Redesigning a minibinder for a DUF3783 protein

Our target was a DUF3783 domain-containing protein from Spirochaetota, and the sequence used may represent just one of its domains.

Target sequence: MSEKQKIVILLDNFAKSEAESALAAYAGTGADASRIIVAPVTDQMAAQNSAKAIDDIMAGKWSGGTPRSMDRRGALIAGADKRSAVILMRCFKSVLPKGADAAFAMVTQTGLTWTVAEYLAHICKEHKFMKNANPADDPDMKAIEE

The starting binder, 82 residues long: MKKITKKAALYAIQELIRKGKEKEIDKAIEKIKKKNPNIKLPNPDGSFPLSNIILRALAGDSEQEIKYAEKAAKIVIEKLKE

A model of the two together, with the target as the first chain:
Amino acid sequence: MSEKQKIVILLDNFAKSEAESALAAYAGTGADASRIIVAPVTDQMAAQNSAKAIDDIMAGKWSGGTPRSMDRRGALIAGADKRSAVILMRCFKSVLPKGADAAFAMVTQTGLTWTVAEYLAHICKEHKFMKNANPADDPDMKAIEE
Amino acid sequence: MKKITKKAALYAIQELIRKGKEKEIDKAIEKIKKKNPNIKLPNPDGSFPLSNIILRALAGDSEQEIKYAEKAAKIVIEKLKE
């Protein structure tokens, strides 16, 4: 029996209509939207370990609840191949109001050790840094070139 | 020679993703991380977010994110060819 791998996207501070429109756009690309589990971040989820929160969602052991409010949008994607992740990011960006912004990331092994709140705060800080920085001046980028 | 332009490298990464060869990208990134274990911010996991930098640029991001992605892609592609 062939099982489809589920993709979890944790959404922080997205409107329900934005998530619905983004999934419609994703299906419109011909991608399999049935793989996507959209999980709005609640205060309880934000306090959980990221790996645990994602595992619970994949196992159907999550209750939903009231999405938390933030002053910025963030999203974490787990279980996706890189192509699916790019399409998801593009679809979610395409439905945002003009001038609105959001930080996206596929989960990493290190980030999975943090709480969902810590992980989301980090990707938002990283996004802000990259929007304003010149990679030619980045010592870490210089170091790995050598 | 072994030089590839930053723009050509980003295109090459996009082609690997399109062809379903993302495992090769992951292997190259792991080699880079292994050689550079002390590299930090902007990545809190201490390992370049090279994959995410590239993916966000491919998703249609700002000029600054594209510049980071092009540089990251060049490093990854060059590591693939070692």
């Amino acid at each position: 029996m062939s099982e489809k791998q589920k993709i979890v996207i944790l959404l922080d501070n997205f409107a329900k209509s934005e998530a619905e429109s983004a999934l419609a756009a994703y299906a419109g690309t011909g991608a399999d939207a049935s793989r996507i589990i959209v999980a709005p971040v609640t205060d309880q989820m934000a306090a959980q370990n990221s790996a645990k929160a994602i595992d619970d969602i994949m196992a159907g052991k999550w209750s939903g609840g009231t999405p938390r409010s933030m002053d910025r949008r963030g999203a974490l994607i787990a279980g996706a191949d890189k192509r699916s992740a790019v399409i998801l990011m593009r679809c979610f960006k395409s439905v945002l109001p003009k001038g609105a912004d959001a930080a996206f990331a596929m989960v990493t092994q290190t980030g999975l050790t943090w709480t969902v709140a810590e992980y989301l705060a980090h990707i938002c800080k990283e996004h802000k840094f990259m929007k304003n920085a010149n990679p030619a001046d980045d010592p870490d980028m210089k170091a790995i070139e050598e | 020679m072994k030089k590839i332009t930053k723009k050509a490298a980003l295109y090459a990464i996009q082609e690997l993703i399109r062809k379903g060869k993302e495992k090769e990208i992951d292997k190259a990134i792991e080699k880079i991380k292994k050689k550079n274990p002390n590299i930090k911010l902007p990545n809190p996991d201490g390992s370049f977010p090279l994959s995410n930098i590239i993916l966000r640029a491919l998703a249609g991001d700002s000029e600054q994110e594209i510049k980071y992605a092009e540089k990251a892609a060049k490093i990854v592609i060059e590591k693939l060819k070692e």

The site took in a target helix running from about K82 to K93, a strand around F104 to M106, and the helices and loops from H122 to E145. Everything here, structures and binding outcomes alike, came from prediction, and nothing was measured. Each variant made one change to the best design so far, which I'll call the reference.

Variant 1. The likely effect of D61E was that binding got neither stronger nor weaker. The binder's D61 sat in the loop after helix 3, forming a salt bridge with the target's K93. Glutamate carried the same charge on a longer side chain and kept that bridge, so either acid seemed to serve. The starting design remained the reference.

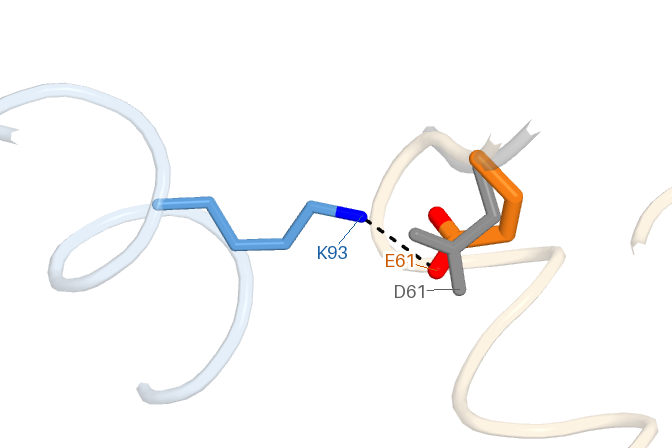
D61E beside the target's K93, with the old side chain in gray, the new one in orange and target residues in blue, as in all the close-ups. Only one of the repeated predictions is pictured each time, with dashes for its possible hydrogen bonds; only those that persist from model to model count as bonds in the text.

Variant 2. Modeling suggested that, upon L50A, the binder lost affinity for the target. L50, in helix 3, had only grazed the target's I144, and alanine made no consistent contact. So small a loss hardly explained the result. Perhaps the leucine also supported the binder's own fold. We kept it.

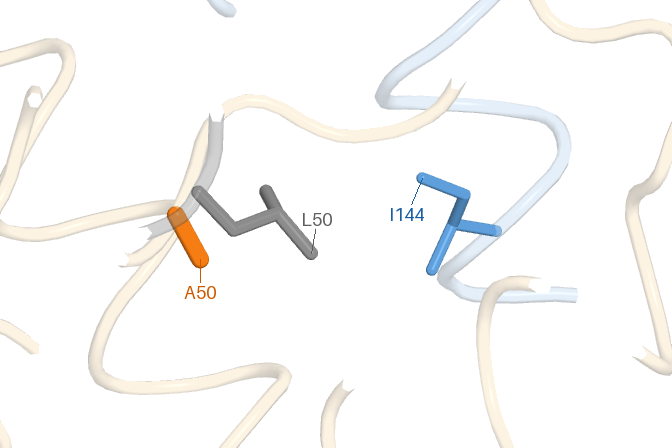
L50A and the target's I144.

Variant 3. Now, when it came to A59D, predicted binding got much worse. A59, in helix 3, had rested against the target's M89. With aspartate, the complex could not be modeled reliably, so there were no new contacts to read. A larger, charged group probably fitted badly against that methionine, and the change was dropped.

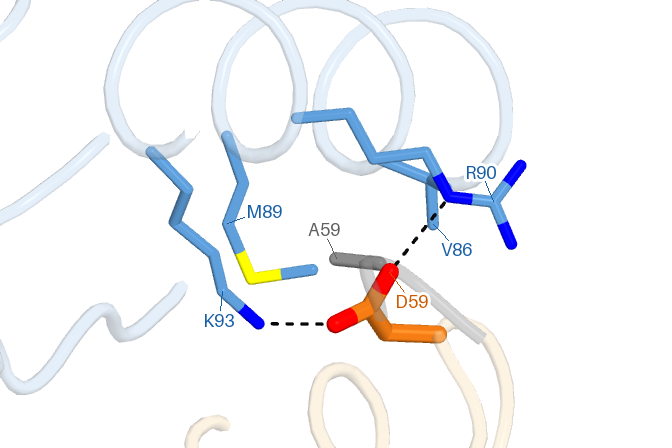
A59D with the target's V86, M89, R90 and K93.

Variant 4. For this binder, L55A was predicted to hinder binding. From helix 3, leucine had lain against the target's K82, V86 and M106. Alanine merely brushed V86, M89 and M106. The shorter side chain presumably left this largely hydrophobic patch underfilled, so L55 stayed.

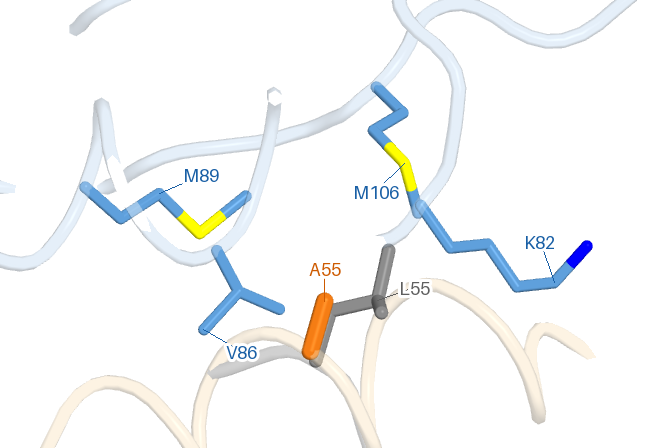
L55A among the target's K82, V86, M89 and M106.

Variant 5. Adding R56E to the binder was expected to make binding far weaker. The helix 3 arginine had formed a hydrogen bond to the backbone of the target's F104 and a salt bridge with its E126. Glutamate could replace neither interaction and might have repelled E126, though the variant gave no trustworthy complex in which to check. The reference stood.

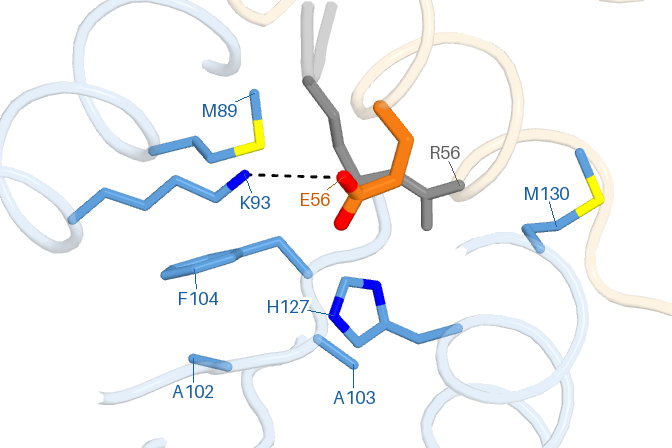
R56E with nearby target residues, including F104, H127 and M130.

Variant 6. The likely effect of E65I was that binding got stronger. In helix 4, glutamate had hydrogen bonded to the target's H127. Isoleucine instead nestled against H127, M130 and K131, which suggested that this spot rewarded nonpolar contact more than a polar bond. Elsewhere, the binder's L55 reached the target's M89, while its R56 lost the backbone bond to the target's F104. This variant became the reference.

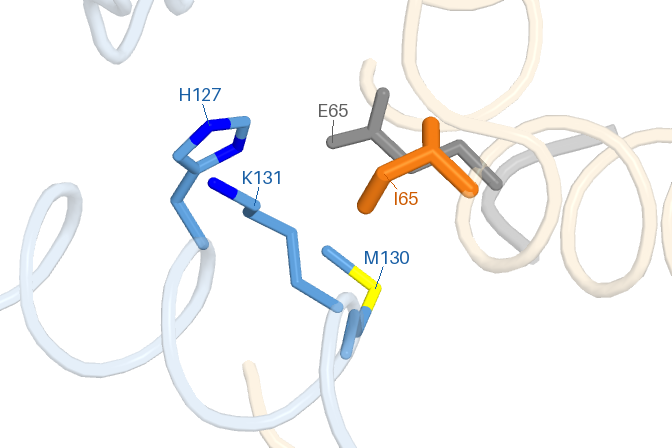
E65I against the target's H127, M130 and K131.

Variant 7. Modeling suggested that, upon K71R, the binder gained affinity. The lysine, also in helix 4, had touched the target's P135, M141 and E145 and formed a salt bridge with E145. Arginine kept the bridge and the contacts with P135 and M141, and it also reached A136. Its broad, flat tip may have covered this surface better while preserving the charge. We carried K71R forward alongside E65I.

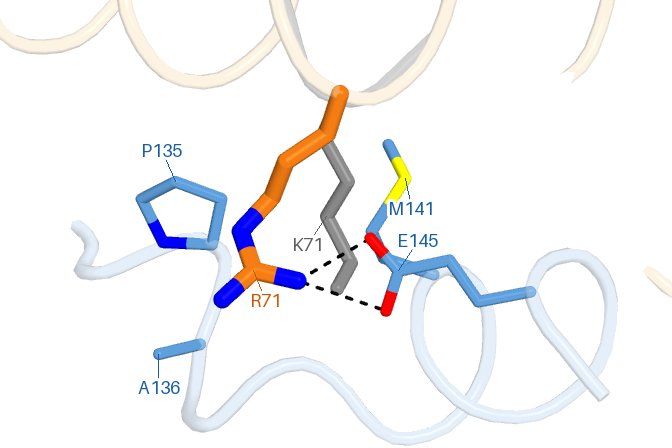
K71R with the target's P135, A136, M141 and E145.

Variant 8. When it came to Y68F, predicted binding stayed where it was. This helix 4 tyrosine lay among the target's M130, A133, P135, D138 and M141, with a hydrogen bond to D138. Phenylalanine gave up the bond but touched all the same residues, so the hydroxyl appeared dispensable. With nothing gained, the reference kept its tyrosine.

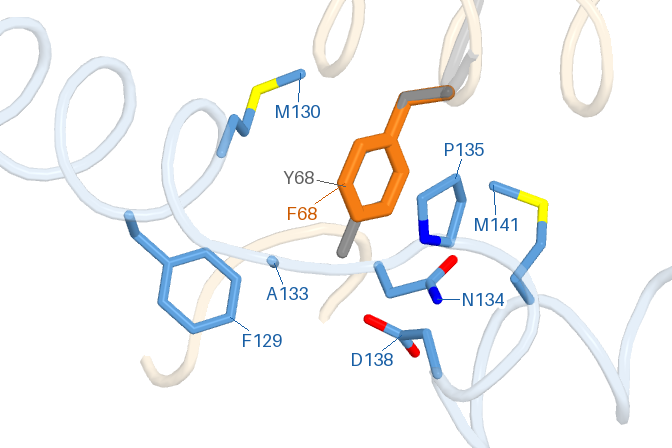
Y68F amid target residues including M130, A133, P135, D138 and M141.

Variant 9. For this binder, Y68E hindered binding severely in the prediction. No dependable arrangement of the complex emerged. Glutamate removed the ring that had sat between the target's methionines and proline, and could have brought a negative charge near its D138. Taken with the phenylalanine result, this pointed to the aromatic ring as the useful part, and Y68 stayed.

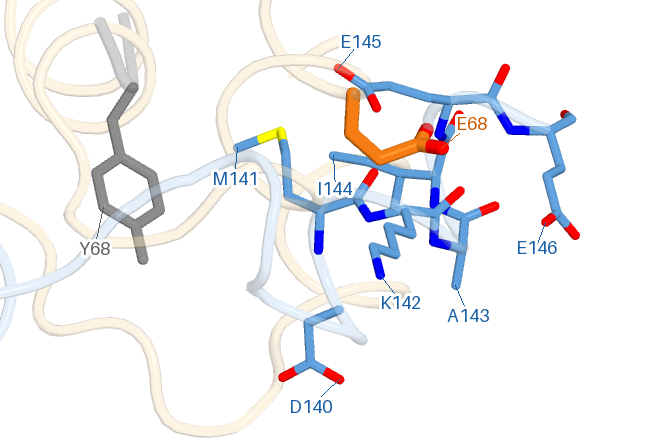
Y68E, with the variant laid onto the earlier design's pose and target residues D140 through E146 drawn.

Variant 10. Adding L55I was expected to make binding no different. Isoleucine met the target's K82, V86, M89 and M106, just as leucine did in the reference. Recall that alanine had done worse here: the patch seemed to need hydrophobic bulk, with some freedom in how it branched. Leucine was retained.

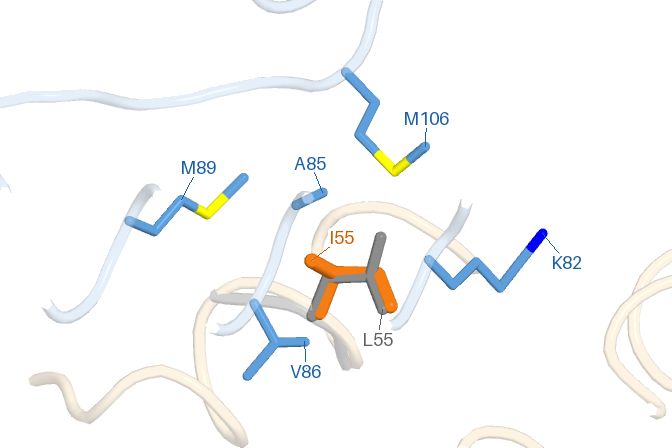
L55I with the target's K82, A85, V86, M89 and M106.

Variant 11. The likely effect of R56H was that binding got much weaker. In the reference, the binder's arginine still formed its salt bridge with the target's E126, whereas the histidine variant could not be placed on the target with any certainty. Histidine is shorter and mostly uncharged at neutral pH. Since glutamate had fared badly too, the position probably needed arginine's reach, its positive charge, or both. We kept R56.

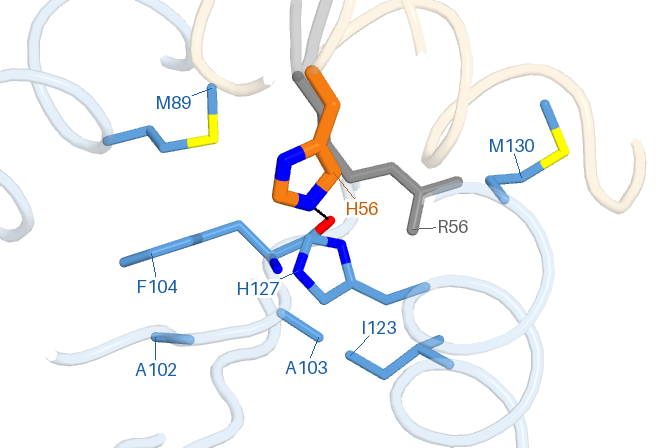
R56H with surrounding target residues, including F104, I123, H127 and M130.

Variant 12. Modeling suggested that, upon E22T, the binder retained its affinity. E22, in helix 2, had touched the target's D81 and K82 and hydrogen bonded to the K82 backbone, at the price of sitting near D81's negative charge. Threonine kept only the contact with K82. Relief from repulsion may have offset the lost bond, and the reference was unchanged.

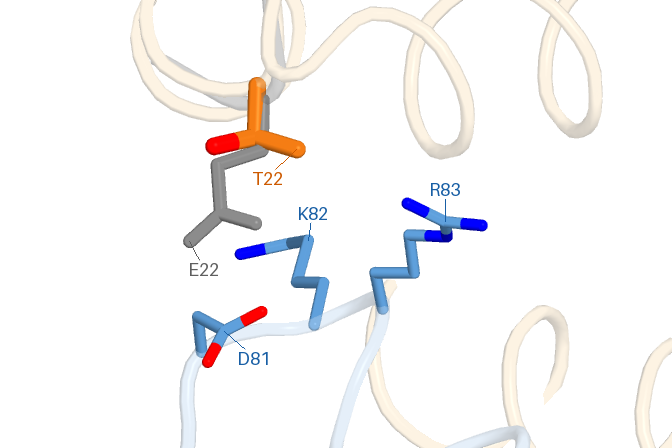
E22T near the target's D81, K82 and R83.

Variant 13. Now, with A59L, predicted binding got far worse. Alanine had been touching the target's M89 and R90, and leucine added F104. But the binder's L55 came away from the target's K82 and V86, and its G60 lost a backbone hydrogen bond to the target's K93. The extra bulk seemed to pry helix 3 out of position. With both a charged and a hydrophobic replacement faring badly, lack of room was the simplest reading, and A59 stayed.

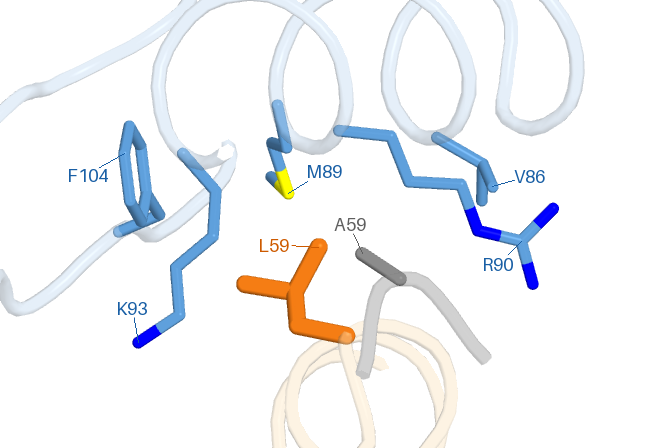
A59L with the target's V86, M89, R90, K93 and F104.

Variant 14. For this binder, D45I was predicted to help binding. In the reference, this aspartate, in the loop before helix 3, only skimmed the target's W114 and H122. Isoleucine settled in a different place, against K125, E126 and F129. The binder's nearby N43 also gained hydrogen bonds with the target's D138 and D140, and a contact with P139. Trading an acid for a hydrophobic side chain apparently let the loop sit more snugly, and this became the reference.

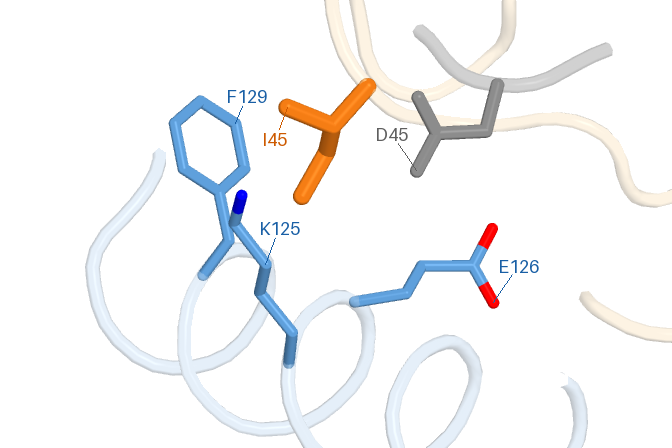
D45I with the target's K125, E126 and F129, the old binder laid onto the new pose.

Variant 15. Adding I39V was expected to leave binding no different. Earlier in the same loop, isoleucine leaned on the target's D140 and I144, and the smaller valine still reached both. Some contacts shifted farther along the loop, but the extra carbon seemed to matter little. The reference kept I39.

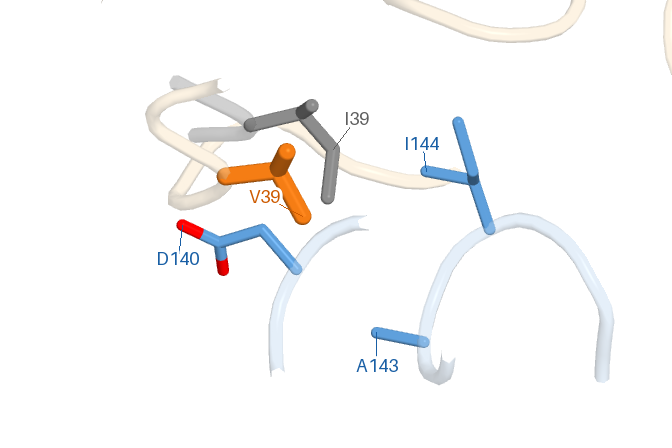
I39V beside the target's D140, A143 and I144.

Variant 16. The likely effect of I39T was that binding became neither stronger nor weaker. Threonine, shaped like valine but bearing a hydroxyl, also held the contacts with the target's D140 and I144. The position evidently tolerated some polarity, at least within this branched shape. Again we kept isoleucine.

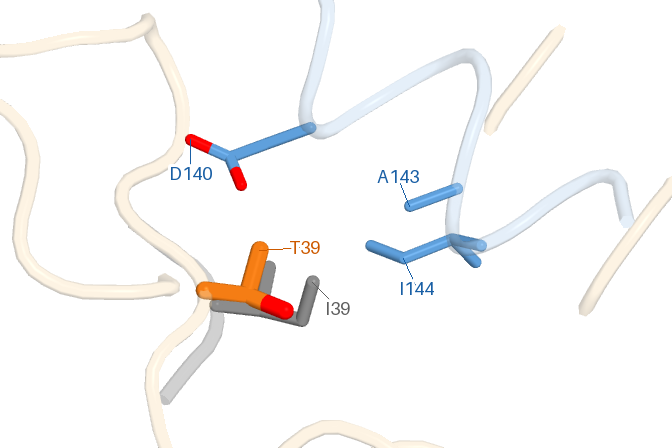
I39T beside the target's D140, A143 and I144.

Variant 17. Modeling suggested that, upon K67N, the binder held on to its affinity. The helix 4 lysine had touched the target's P135 without forming a salt bridge, and asparagine touched P135 too. Neither the length nor the charge of lysine appeared necessary, and the change was not adopted.

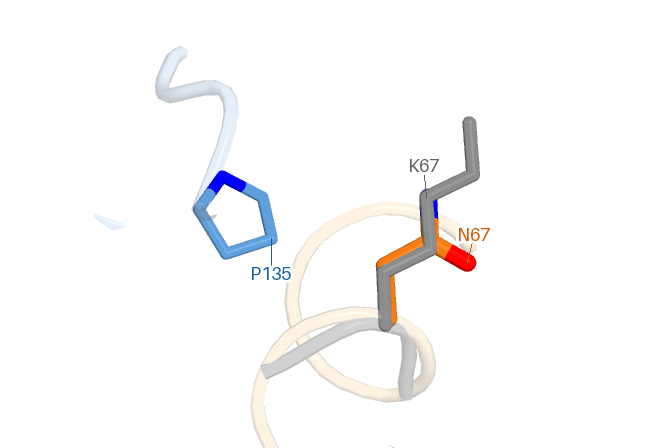
K67N and the target's P135.

Variant 18. When it came to I75V, predicted binding stayed level. Farther along helix 4, isoleucine and valine both lay against the target's I144 and E145. The smaller hydrophobic side chain seemed sufficient but offered no advantage, so the reference stood.

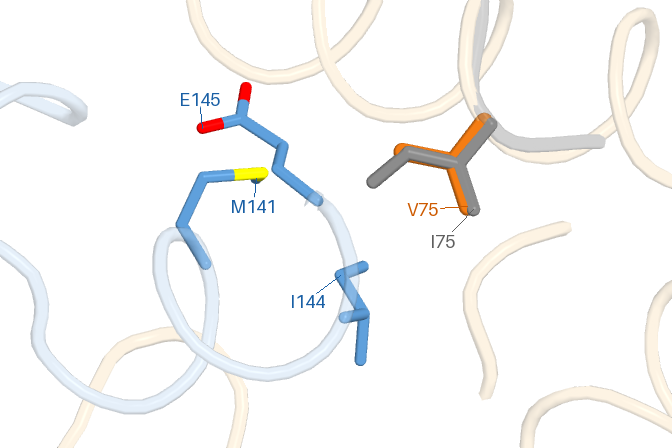
I75V with the target's M141, I144 and E145.

The best design overall was therefore variant 14, which combined E65I, K71R and D45I and was predicted to bind far better than the start, with a confidently modeled interface.

Final sequence: MKKITKKAALYAIQELIRKGKEKEIDKAIEKIKKKNPNIKLPNPIGSFPLSNIILRALAGDSEQIIKYAERAAKIVIEKLKE

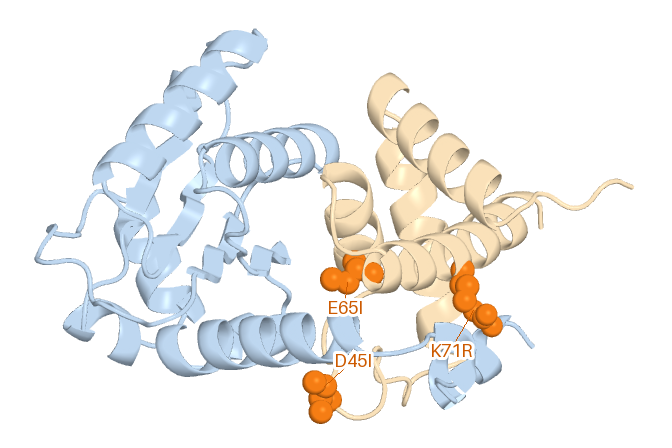
The whole final complex, with the target in pale blue, the binder in pale orange and the side chains that differ from the start as orange spheres.

So what did this target want from a binder? In helix 3, the predictions favored a bulky hydrophobic residue at 55, leucine or isoleucine, over the target's V86 and M106, and a small alanine at 59 against its M89. They also favored leucine at 50 and arginine at 56, although the contacts did not fully explain either: L50 was only lightly engaged when tested, and R56's salt bridge was no longer evident in the final model.

In helix 4, they favored isoleucine at 65 against the target's M130, an aromatic ring at 68 among its M130, P135 and M141, and arginine at 71 paired with its E145. In the loop before helix 3, they favored isoleucine at 45, beside the target's F129. Binder positions 22, 39, 61, 67 and 75 accepted the modest changes tried.

The things to avoid, by these predictions, were trimming 50 or 55 to alanine, enlarging 59, replacing the arginine at 56, and putting an acid at 56, 59 or 68.